# Side-chain edits in a minibinder designed against the ferric uptake regulation protein

The target was the ferric uptake regulation protein, with the sequence: MKAKLLQFQQYLHRAGLKATRQRELIARAFFATTTHVSAEGLYRQVGGRNPRIGLVTVYRTLKLLKNAGLAHERQFGDGRGLFEHASSERHHDHIICTECGKITEFASCEIEALQEQIVRRLGFSIQYHKLELYGLCRDCGANVSRGPGKVSAIVAG

The starting design was a 65-residue minibinder: SEEDEPPDEEFLQAMEALLSEVPGVDPKAIIQEFKDEGLGNKEAAEILEKIIRVFRREARRRARQ

Here is the predicted structure of the unmutated complex.
């Protein structure tokens, strides 16, 4: 956390921008998250203790964190823009609940191997991939009459 | 950038009018924040679009409950 805050402050200096208290508080809250966060979610989180921090300032600070290489903005298929730490070196994919929007991260060597096998068989080489699965989380699935299994790996081909 | 000029009063009034139709938003507070941050027209429009989209989506979610 301290190294990330220093890195952000150094970026602001190089860009000719002031490292205001509000920007520092927002950055600290962002770095304290362990998952994806929306600008409005972060705004609610910091606003409980710091009511003077506005939503515009939160959006601006998140954009500055992105430009500093400390955050990635990801557009999900459901239209949401969410931010995550750029320091994650591990590739991961996402499962999204279509009812409540809950996002769960996952990585599977088995899926990665199948992807490579399939594309090699088709005469391609993978350079990168994005995998997003949309379904129901346990809580939302409990509210809906159940079928067999909610999410399964489906292999095409 | 030379392409991102400061917003004039007419632009800010149009933004305030749009925000007035969005549930859960205080338009005057948002406009004051744009002024305090010193944002250019392009960046202000980008942030406004995101704010409107998010709050309209939230309002739809609440209306379903």

The starting site centred on a helical stretch of the target, where L55, V56 and Y59 offered a nonpolar surface beside T57, R60 and K63. Charged target residues, including R23, E40, R44, E73 and R80, lay around it. The binder met this surface with helix 2, helix 3 and the loop between them. All structures and binding effects described here were inferred by computation, and none was observed experimentally.

## 1. L39D

Binder L39, in the loop between helices 2 and 3, rested against target R60. Replacing it with aspartate was predicted to weaken binding. The mutant could not be placed reliably on the target. Although aspartate complements arginine in charge, it probably offered too little nonpolar surface to lie along the arginine's hydrocarbon stem.

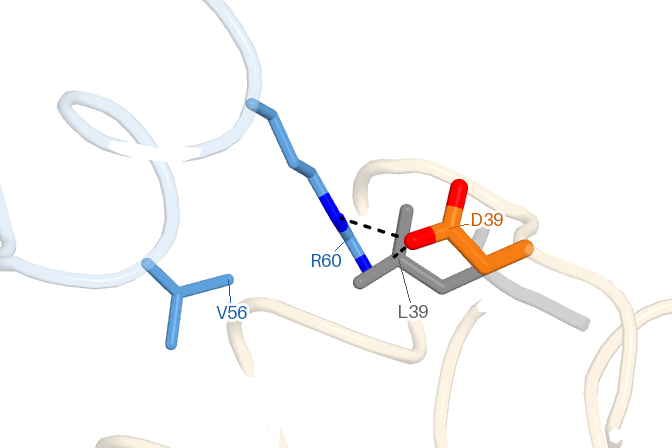
L39D near target V56 and R60, with the old side chain gray, the new one orange and target residues blue, as in all close-ups. Each close-up shows one of several predicted models, with close polar atoms joined by dashes; a bond that most other predictions lack is treated as absent in the text.

## 2. F34L+L39P+I51R

Binder F34 in helix 2 touched target V56, L39 touched R60, and I51 in helix 3 lay against L55 and Y59. The calculation disfavored the combination and gave no dependable binding geometry. A charge on the nonpolar patch, a smaller side chain at V56 or a stiffer loop could each have been responsible.

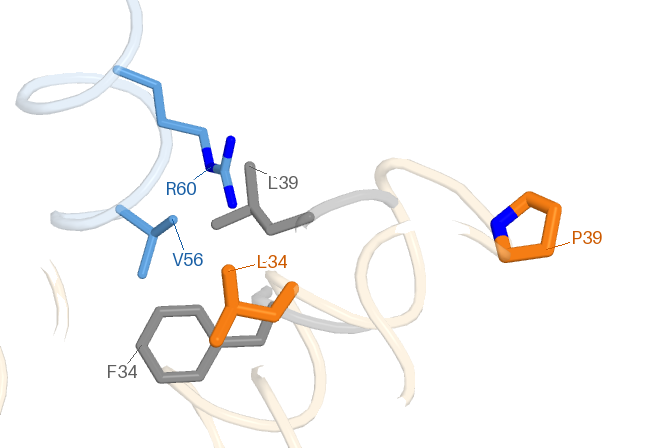
F34L+L39P with target V56 and R60.

## 3. K50A+V54R+R57D

Along binder helix 3, K50 lay on target Y59 and paired with E73, V54 touched E40, and R57 touched R80. Computed binding was essentially unchanged, and the starting design remained the running best.

Binder A50 still reached Y59 but gave up the salt bridge. R54 formed one with target E40, touched R80 and hydrogen-bonded to the G81 backbone, while D57 only grazed D78 and G79. Elsewhere, binder I30 and I47 lost target V56, and E46 lost K63. The gains and losses may have cancelled.

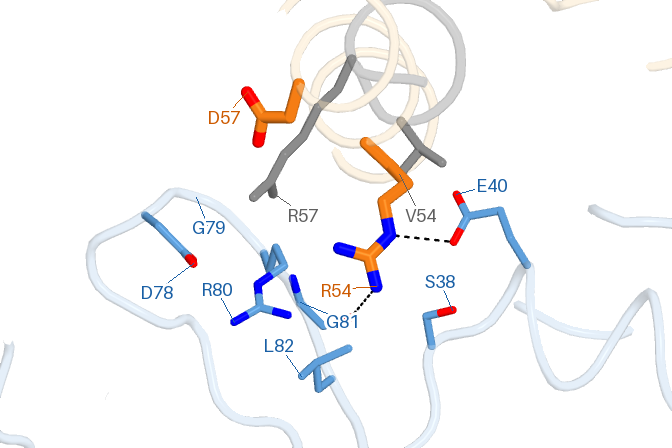
V54R+R57D with target E40, D78, G79, R80 and G81.

## 4. E43F

Binder E43, in helix 3, lay against target R60 and formed a salt bridge with it. With phenylalanine there, predicted affinity was lower and the complex was poorly defined. An aromatic ring can stack on arginine, but here it apparently could not replace the charge pair.

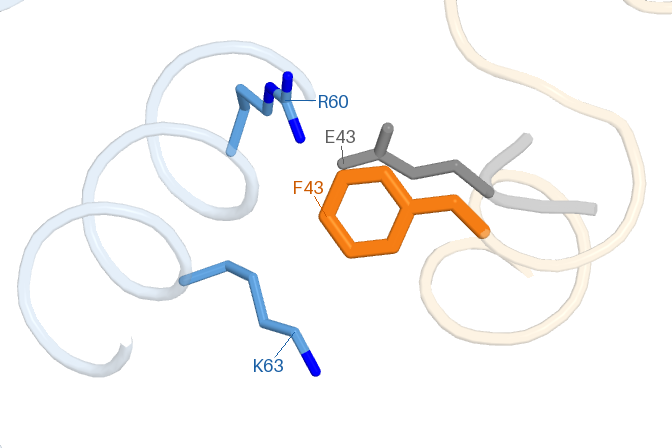
E43F with target R60 and K63.

## 5. E33Y

Binder E33, in helix 2, touched target G54 and V56 and hydrogen-bonded to T57 and to the backbone of L55, V56 and T57. The tyrosine mutant was less likely to bind, by the model, and had no well-defined position. Glutamate probably capped the exposed backbone amides at the start of the target helix, a role for which a bulky phenol is poorly shaped.

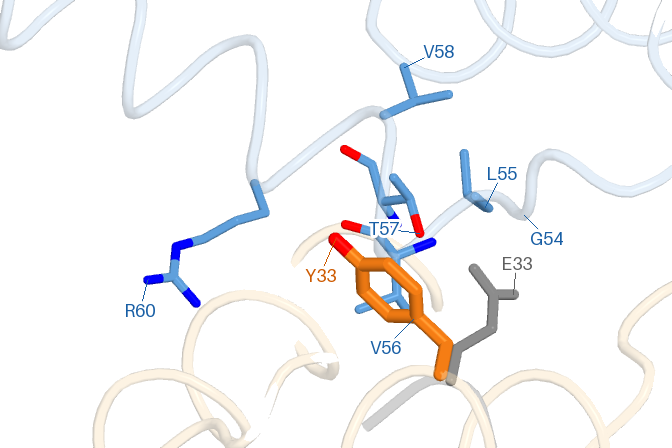
E33Y, overlaid on the earlier pose, with target G54 to V58 and R60.

## 6. E33R

The same binder glutamate, with its hydrogen bonds to the backbone of target L55 to T57, was changed to arginine. Computed binding went down. No reliable complex emerged, plausibly because arginine donates hydrogen bonds where the target's amides called for an acceptor.

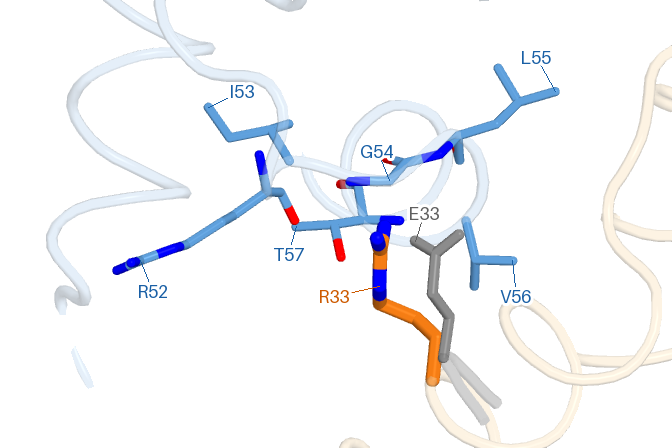
E33R, overlaid on the earlier pose, with target R52 to T57.

## 7. E43D+E46R+R61F

In binder helix 3, E43 paired with target R60, E46 paired with K63, and R61 only brushed E99 and C100. Together the edits were predicted to weaken binding, leaving the arrangement uncertain. Shortening one acid and reversing the charge of another may have spoiled the match to the basic patch, though no edit was isolated.

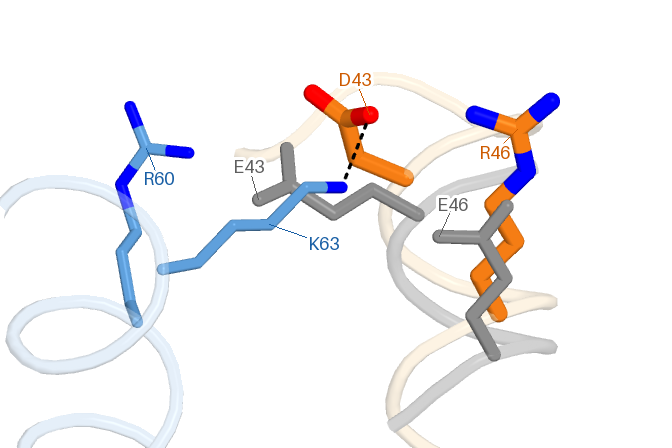
E43D+E46R with target R60 and K63.

## 8. E33L

Leucine replaced binder E33, which had packed against target G54 and V56 while hydrogen-bonding to the nearby backbone. This mutant was disfavored by the calculation and lacked a trustworthy pose. Leucine has suitable bulk but no polar atoms in its side chain, which suggested that packing alone was insufficient here.

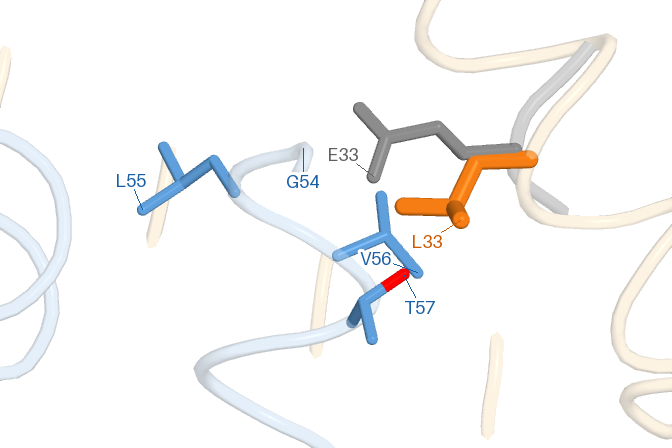
E33L, overlaid on the earlier pose, with target G54 to T57.

## 9. L39M

Binder L39, the loop residue resting on target R60, became methionine. Predicted affinity was much higher, and L39M was carried forward as the running best.

M39 kept the contact with R60. Binder E43 gained packing against target K63 and I51 gained V56, while I30 lost V56. The longer, unbranched side chain may have followed the arginine stem more closely than leucine or aspartate could, letting helix 3 settle against the target.

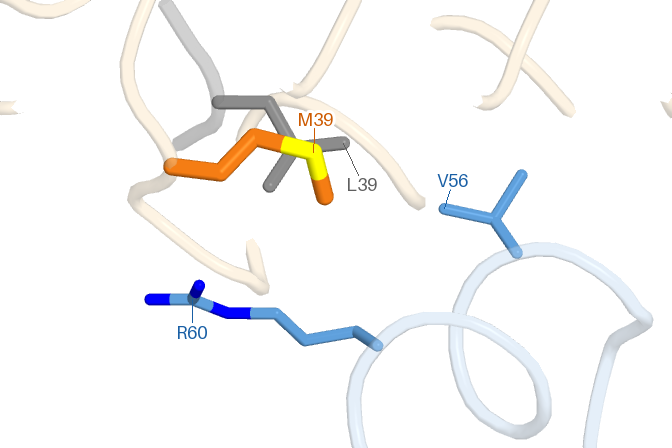
L39M with target V56 and R60.

## 10. I47Y

Binder I47, in helix 3, sat among target V56, Y59 and R60. Tyrosine at this position was predicted to weaken binding sharply. The model found no convincing placement, probably because the ring was too large for a space that isoleucine already filled.

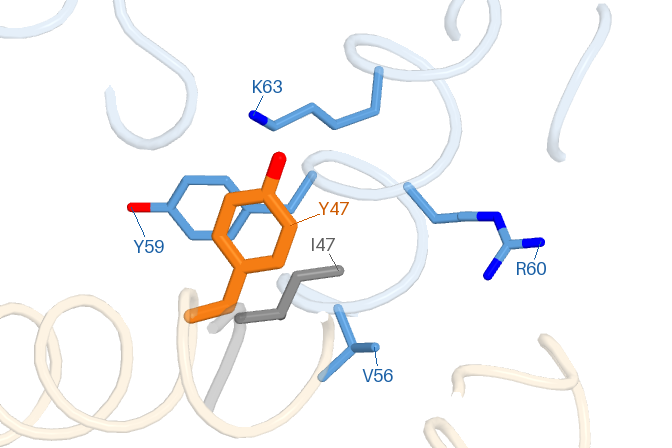
I47Y with target V56, Y59, R60 and K63.

## 11. E33Q+V54H+F55L

In the running best, binder E33 touched target G54 and V56 and hydrogen-bonded to V56 and T57. V54 touched E40 and L55, and F55 had no persistent target contact. The calculation rated the mutant about level with the running best, and it was not retained.

Binder Q33 kept the packing and bonded to the L55 and V56 backbone, but not to T57. H54 touched E40, and the new leucine at 55 made no lasting contact. Binder E37 gained polar contacts with target R60, whereas I47 lost V56, and R57 and E58 lost salt bridges to E40 and R44. Glutamine was probably tolerated because it preserves glutamate's shape and an acceptor oxygen.

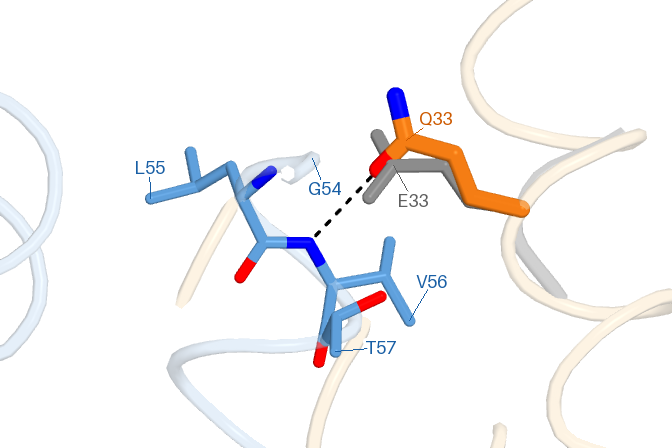
E33Q with target G54 to T57, the old binder overlaid on the new pose.

## 12. M39E

Binder M39, lying against target R60, was changed to glutamate. Computed binding fell steeply, and no dependable pose remained. Both acids had now been disfavored here despite the neighbouring arginine. Since glutamate approaches methionine in length, nonpolar character seemed to matter more than reach alone.

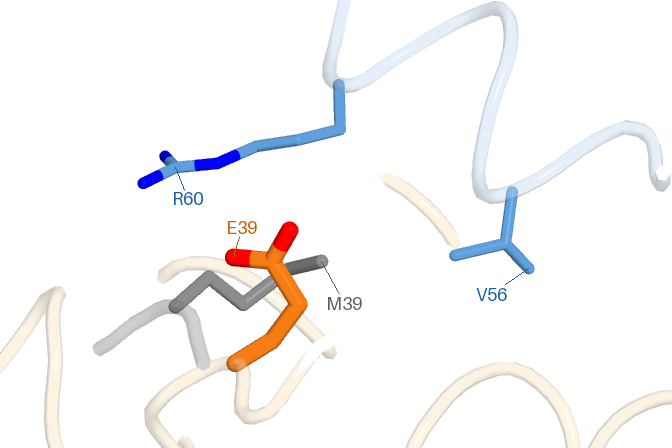
M39E with target V56 and R60.

## 13. E37H+E43F+R57N

Binder E37, in helix 2, paired with target R23, hydrogen-bonded to T57 and touched R60. E43 paired with R60 and K63, and R57 with E40. By the model, the mutant was far less likely to bind. Its placement was unresolved. Each edit removed a charged partner, and although E43F had been disfavored alone, the shares of the other edits were unknown.

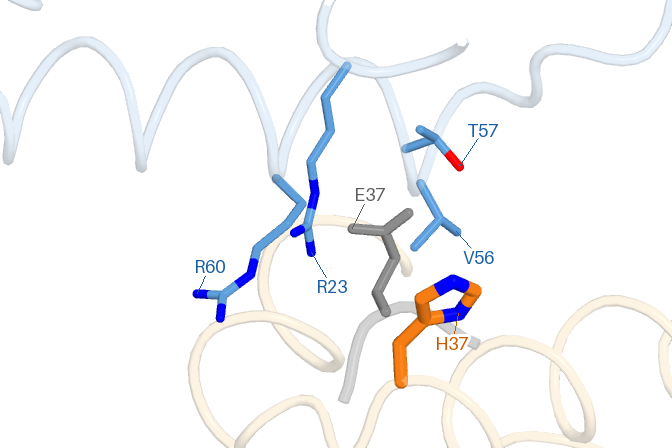
E37H, overlaid on the earlier pose, with target R23, V56, T57 and R60.

## 14. E2P+P7M+V54H

Binder E2 and P7, in the N-terminal loop, had no regular contact with the target, while V54 touched target E40 and L55. This set was favored by the calculation, and all its edits joined L39M in the running best.

P2 and M7 likewise made no lasting contact, and H54 kept both of valine's partners. Binder R57 gained packing on target R80, and E58 lost its salt bridge to R44. These contacts did not clearly explain the gain. Histidine may suit a position between an acid and a leucine, but V54H was never tested alone.

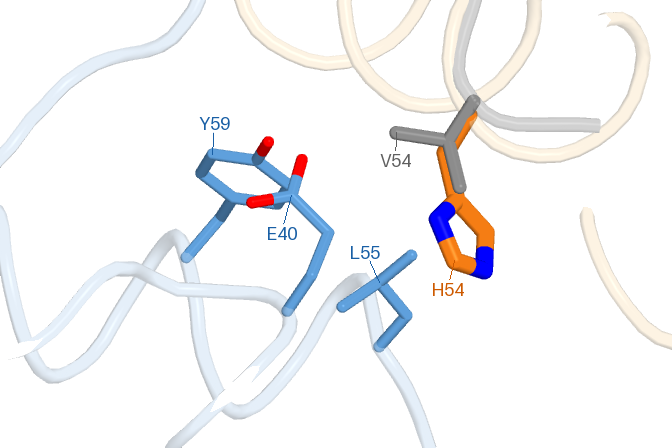
V54H with target E40, L55 and Y59.

## 15. I47R

Arginine replaced binder I47 at its contact with target V56, Y59 and R60. Predicted affinity was far lower, with no reliable docking. Like tyrosine, arginine probably overfilled the space, and it also brought a positive charge close to R60.

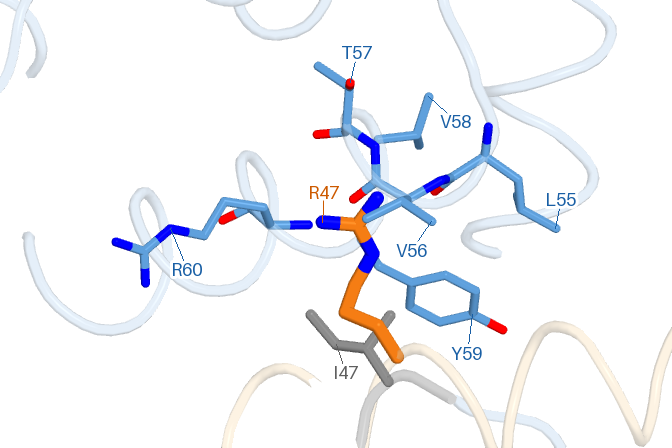
I47R, overlaid on the earlier pose, with target L55 to R60.

## 16. E33L+E37Y+E46Y

Binder E33 bonded to the backbone of target L55 to T57, E37 to R23 and T57, and E46 to K63. Their joint replacement was strongly disfavored by the calculation. The complex could not be defined, consistent with the loss of acidic partners across a basic surface. E33L had been disfavored alone, so the effect of the tyrosines remained unclear.

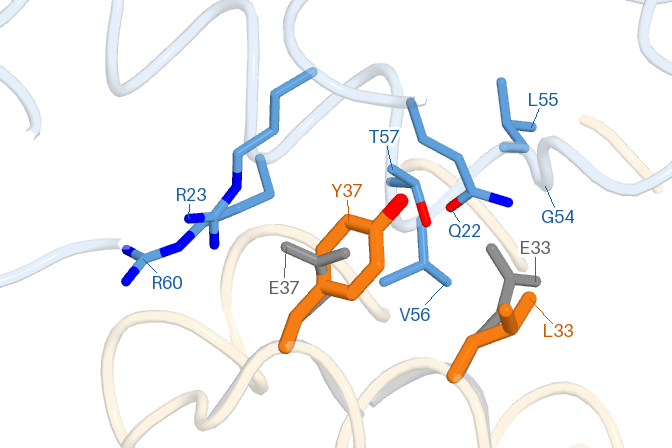
E33L+E37Y, overlaid on the earlier pose, with target R23, G54 to T57 and R60.

## 17. E9P

Binder E9, in helix 1, had no consistent target contact. With proline in its place, computed binding went up, and the mutant became the running best.

P9 did not engage the target either. However, binder E3 now lay against target L17, hydrogen-bonded to the K18 backbone and paired with R23. Proline restricts the backbone and is often accommodated at the start of a helix, so it may have steered the acidic N-terminal loop toward these residues.

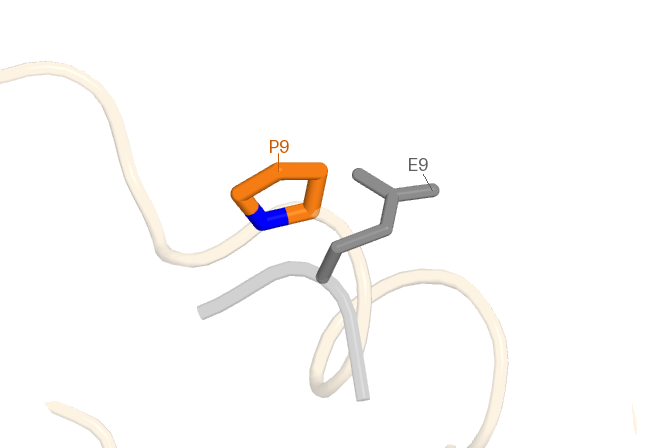
E9P, with no target residue close enough to be drawn.

## 18. E3N+E33Q+L48F

Binder E3 touched target L17 and K18, bonded to the K18 backbone and paired with R23 and R60. E33 bonded to the L55 and V56 backbone, and L48 in helix 3 had no stable target contact. The edits were predicted to weaken binding.

Neither N3 nor F48 held a target contact, and Q33 kept its packing but hydrogen-bonded only to V56. Binder D4 lost its salt bridge to target K18, G38 its backbone hydrogen bond to R60, and E43 its packing on K63. Release of the N-terminal loop was a plausible cause, since E33Q had been tolerated in other company, but the edits were not separated.

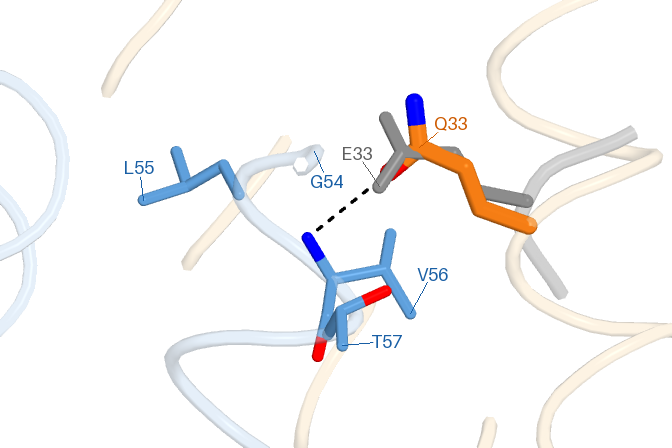
E33Q with target G54 to T57.

## 19. E33R+E37Q+I51L

Binder E33 bonded to the target's L55 and V56 backbone, E37 engaged R23, T57 and R60, and I51 lay on L55, V56 and Y59. Computed binding dropped greatly, and the mutant had no credible placement. E33R had already been disfavored alone. Neutralizing E37 and reshaping I51 may have added to the loss.

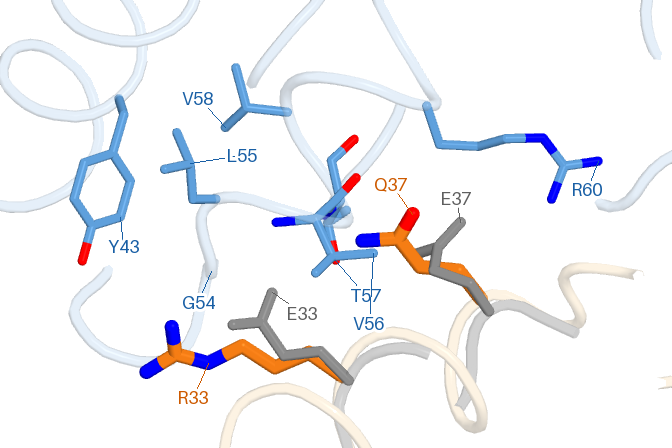
E33R+E37Q, overlaid on the earlier pose, with target Y43, G54 to V58 and R60.

## The final design and the target's preferences

The best design overall carried E2P+P7M+E9P+L39M+V54H. It had a confidently modelled interface and much higher predicted affinity than the start.

Its sequence was: SPEDEPMDPEFLQAMEALLSEVPGVDPKAIIQEFKDEGMGNKEAAEILEKIIRHFRREARRRARQ

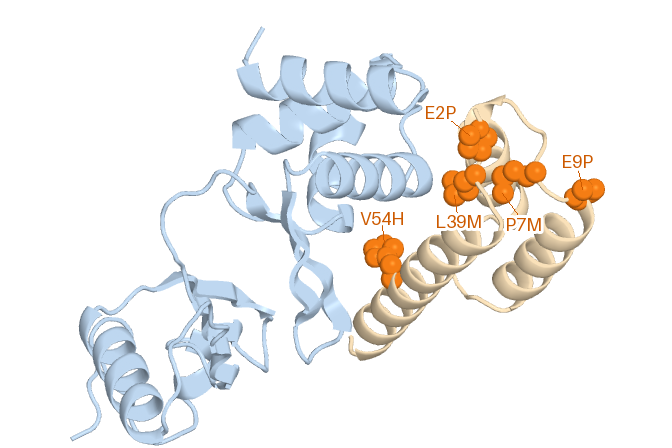
The final complex, with the target pale blue, the binder pale orange and side chains that differ from the start as orange spheres.

The predictions favored a nonpolar centre, with binder F34, I47 and I51 covering target L55, V56 and Y59. Position 47 suited a compact hydrophobic side chain rather than tyrosine or arginine. At 39, against target R60, methionine was preferred to leucine, and acids were disfavored.

Around this centre, the calculations favored a glutamate-shaped hydrogen-bond acceptor at binder 33, where glutamine appeared tolerable but leucine, tyrosine and arginine did not. They also favored keeping binder E37, E43 and E46 opposite target R23, R60 and K63, although only E43 was tested alone. An acidic N-terminal loop reaching target K18 and R23, apparently helped by P9, extended the interface, while binder positions 50, 54 and 57 seemed more permissive. The changes to avoid, by the model, were charge or extra bulk in the nonpolar centre, loss of the acceptor at 33, and removal of the acids facing the target's basic residues.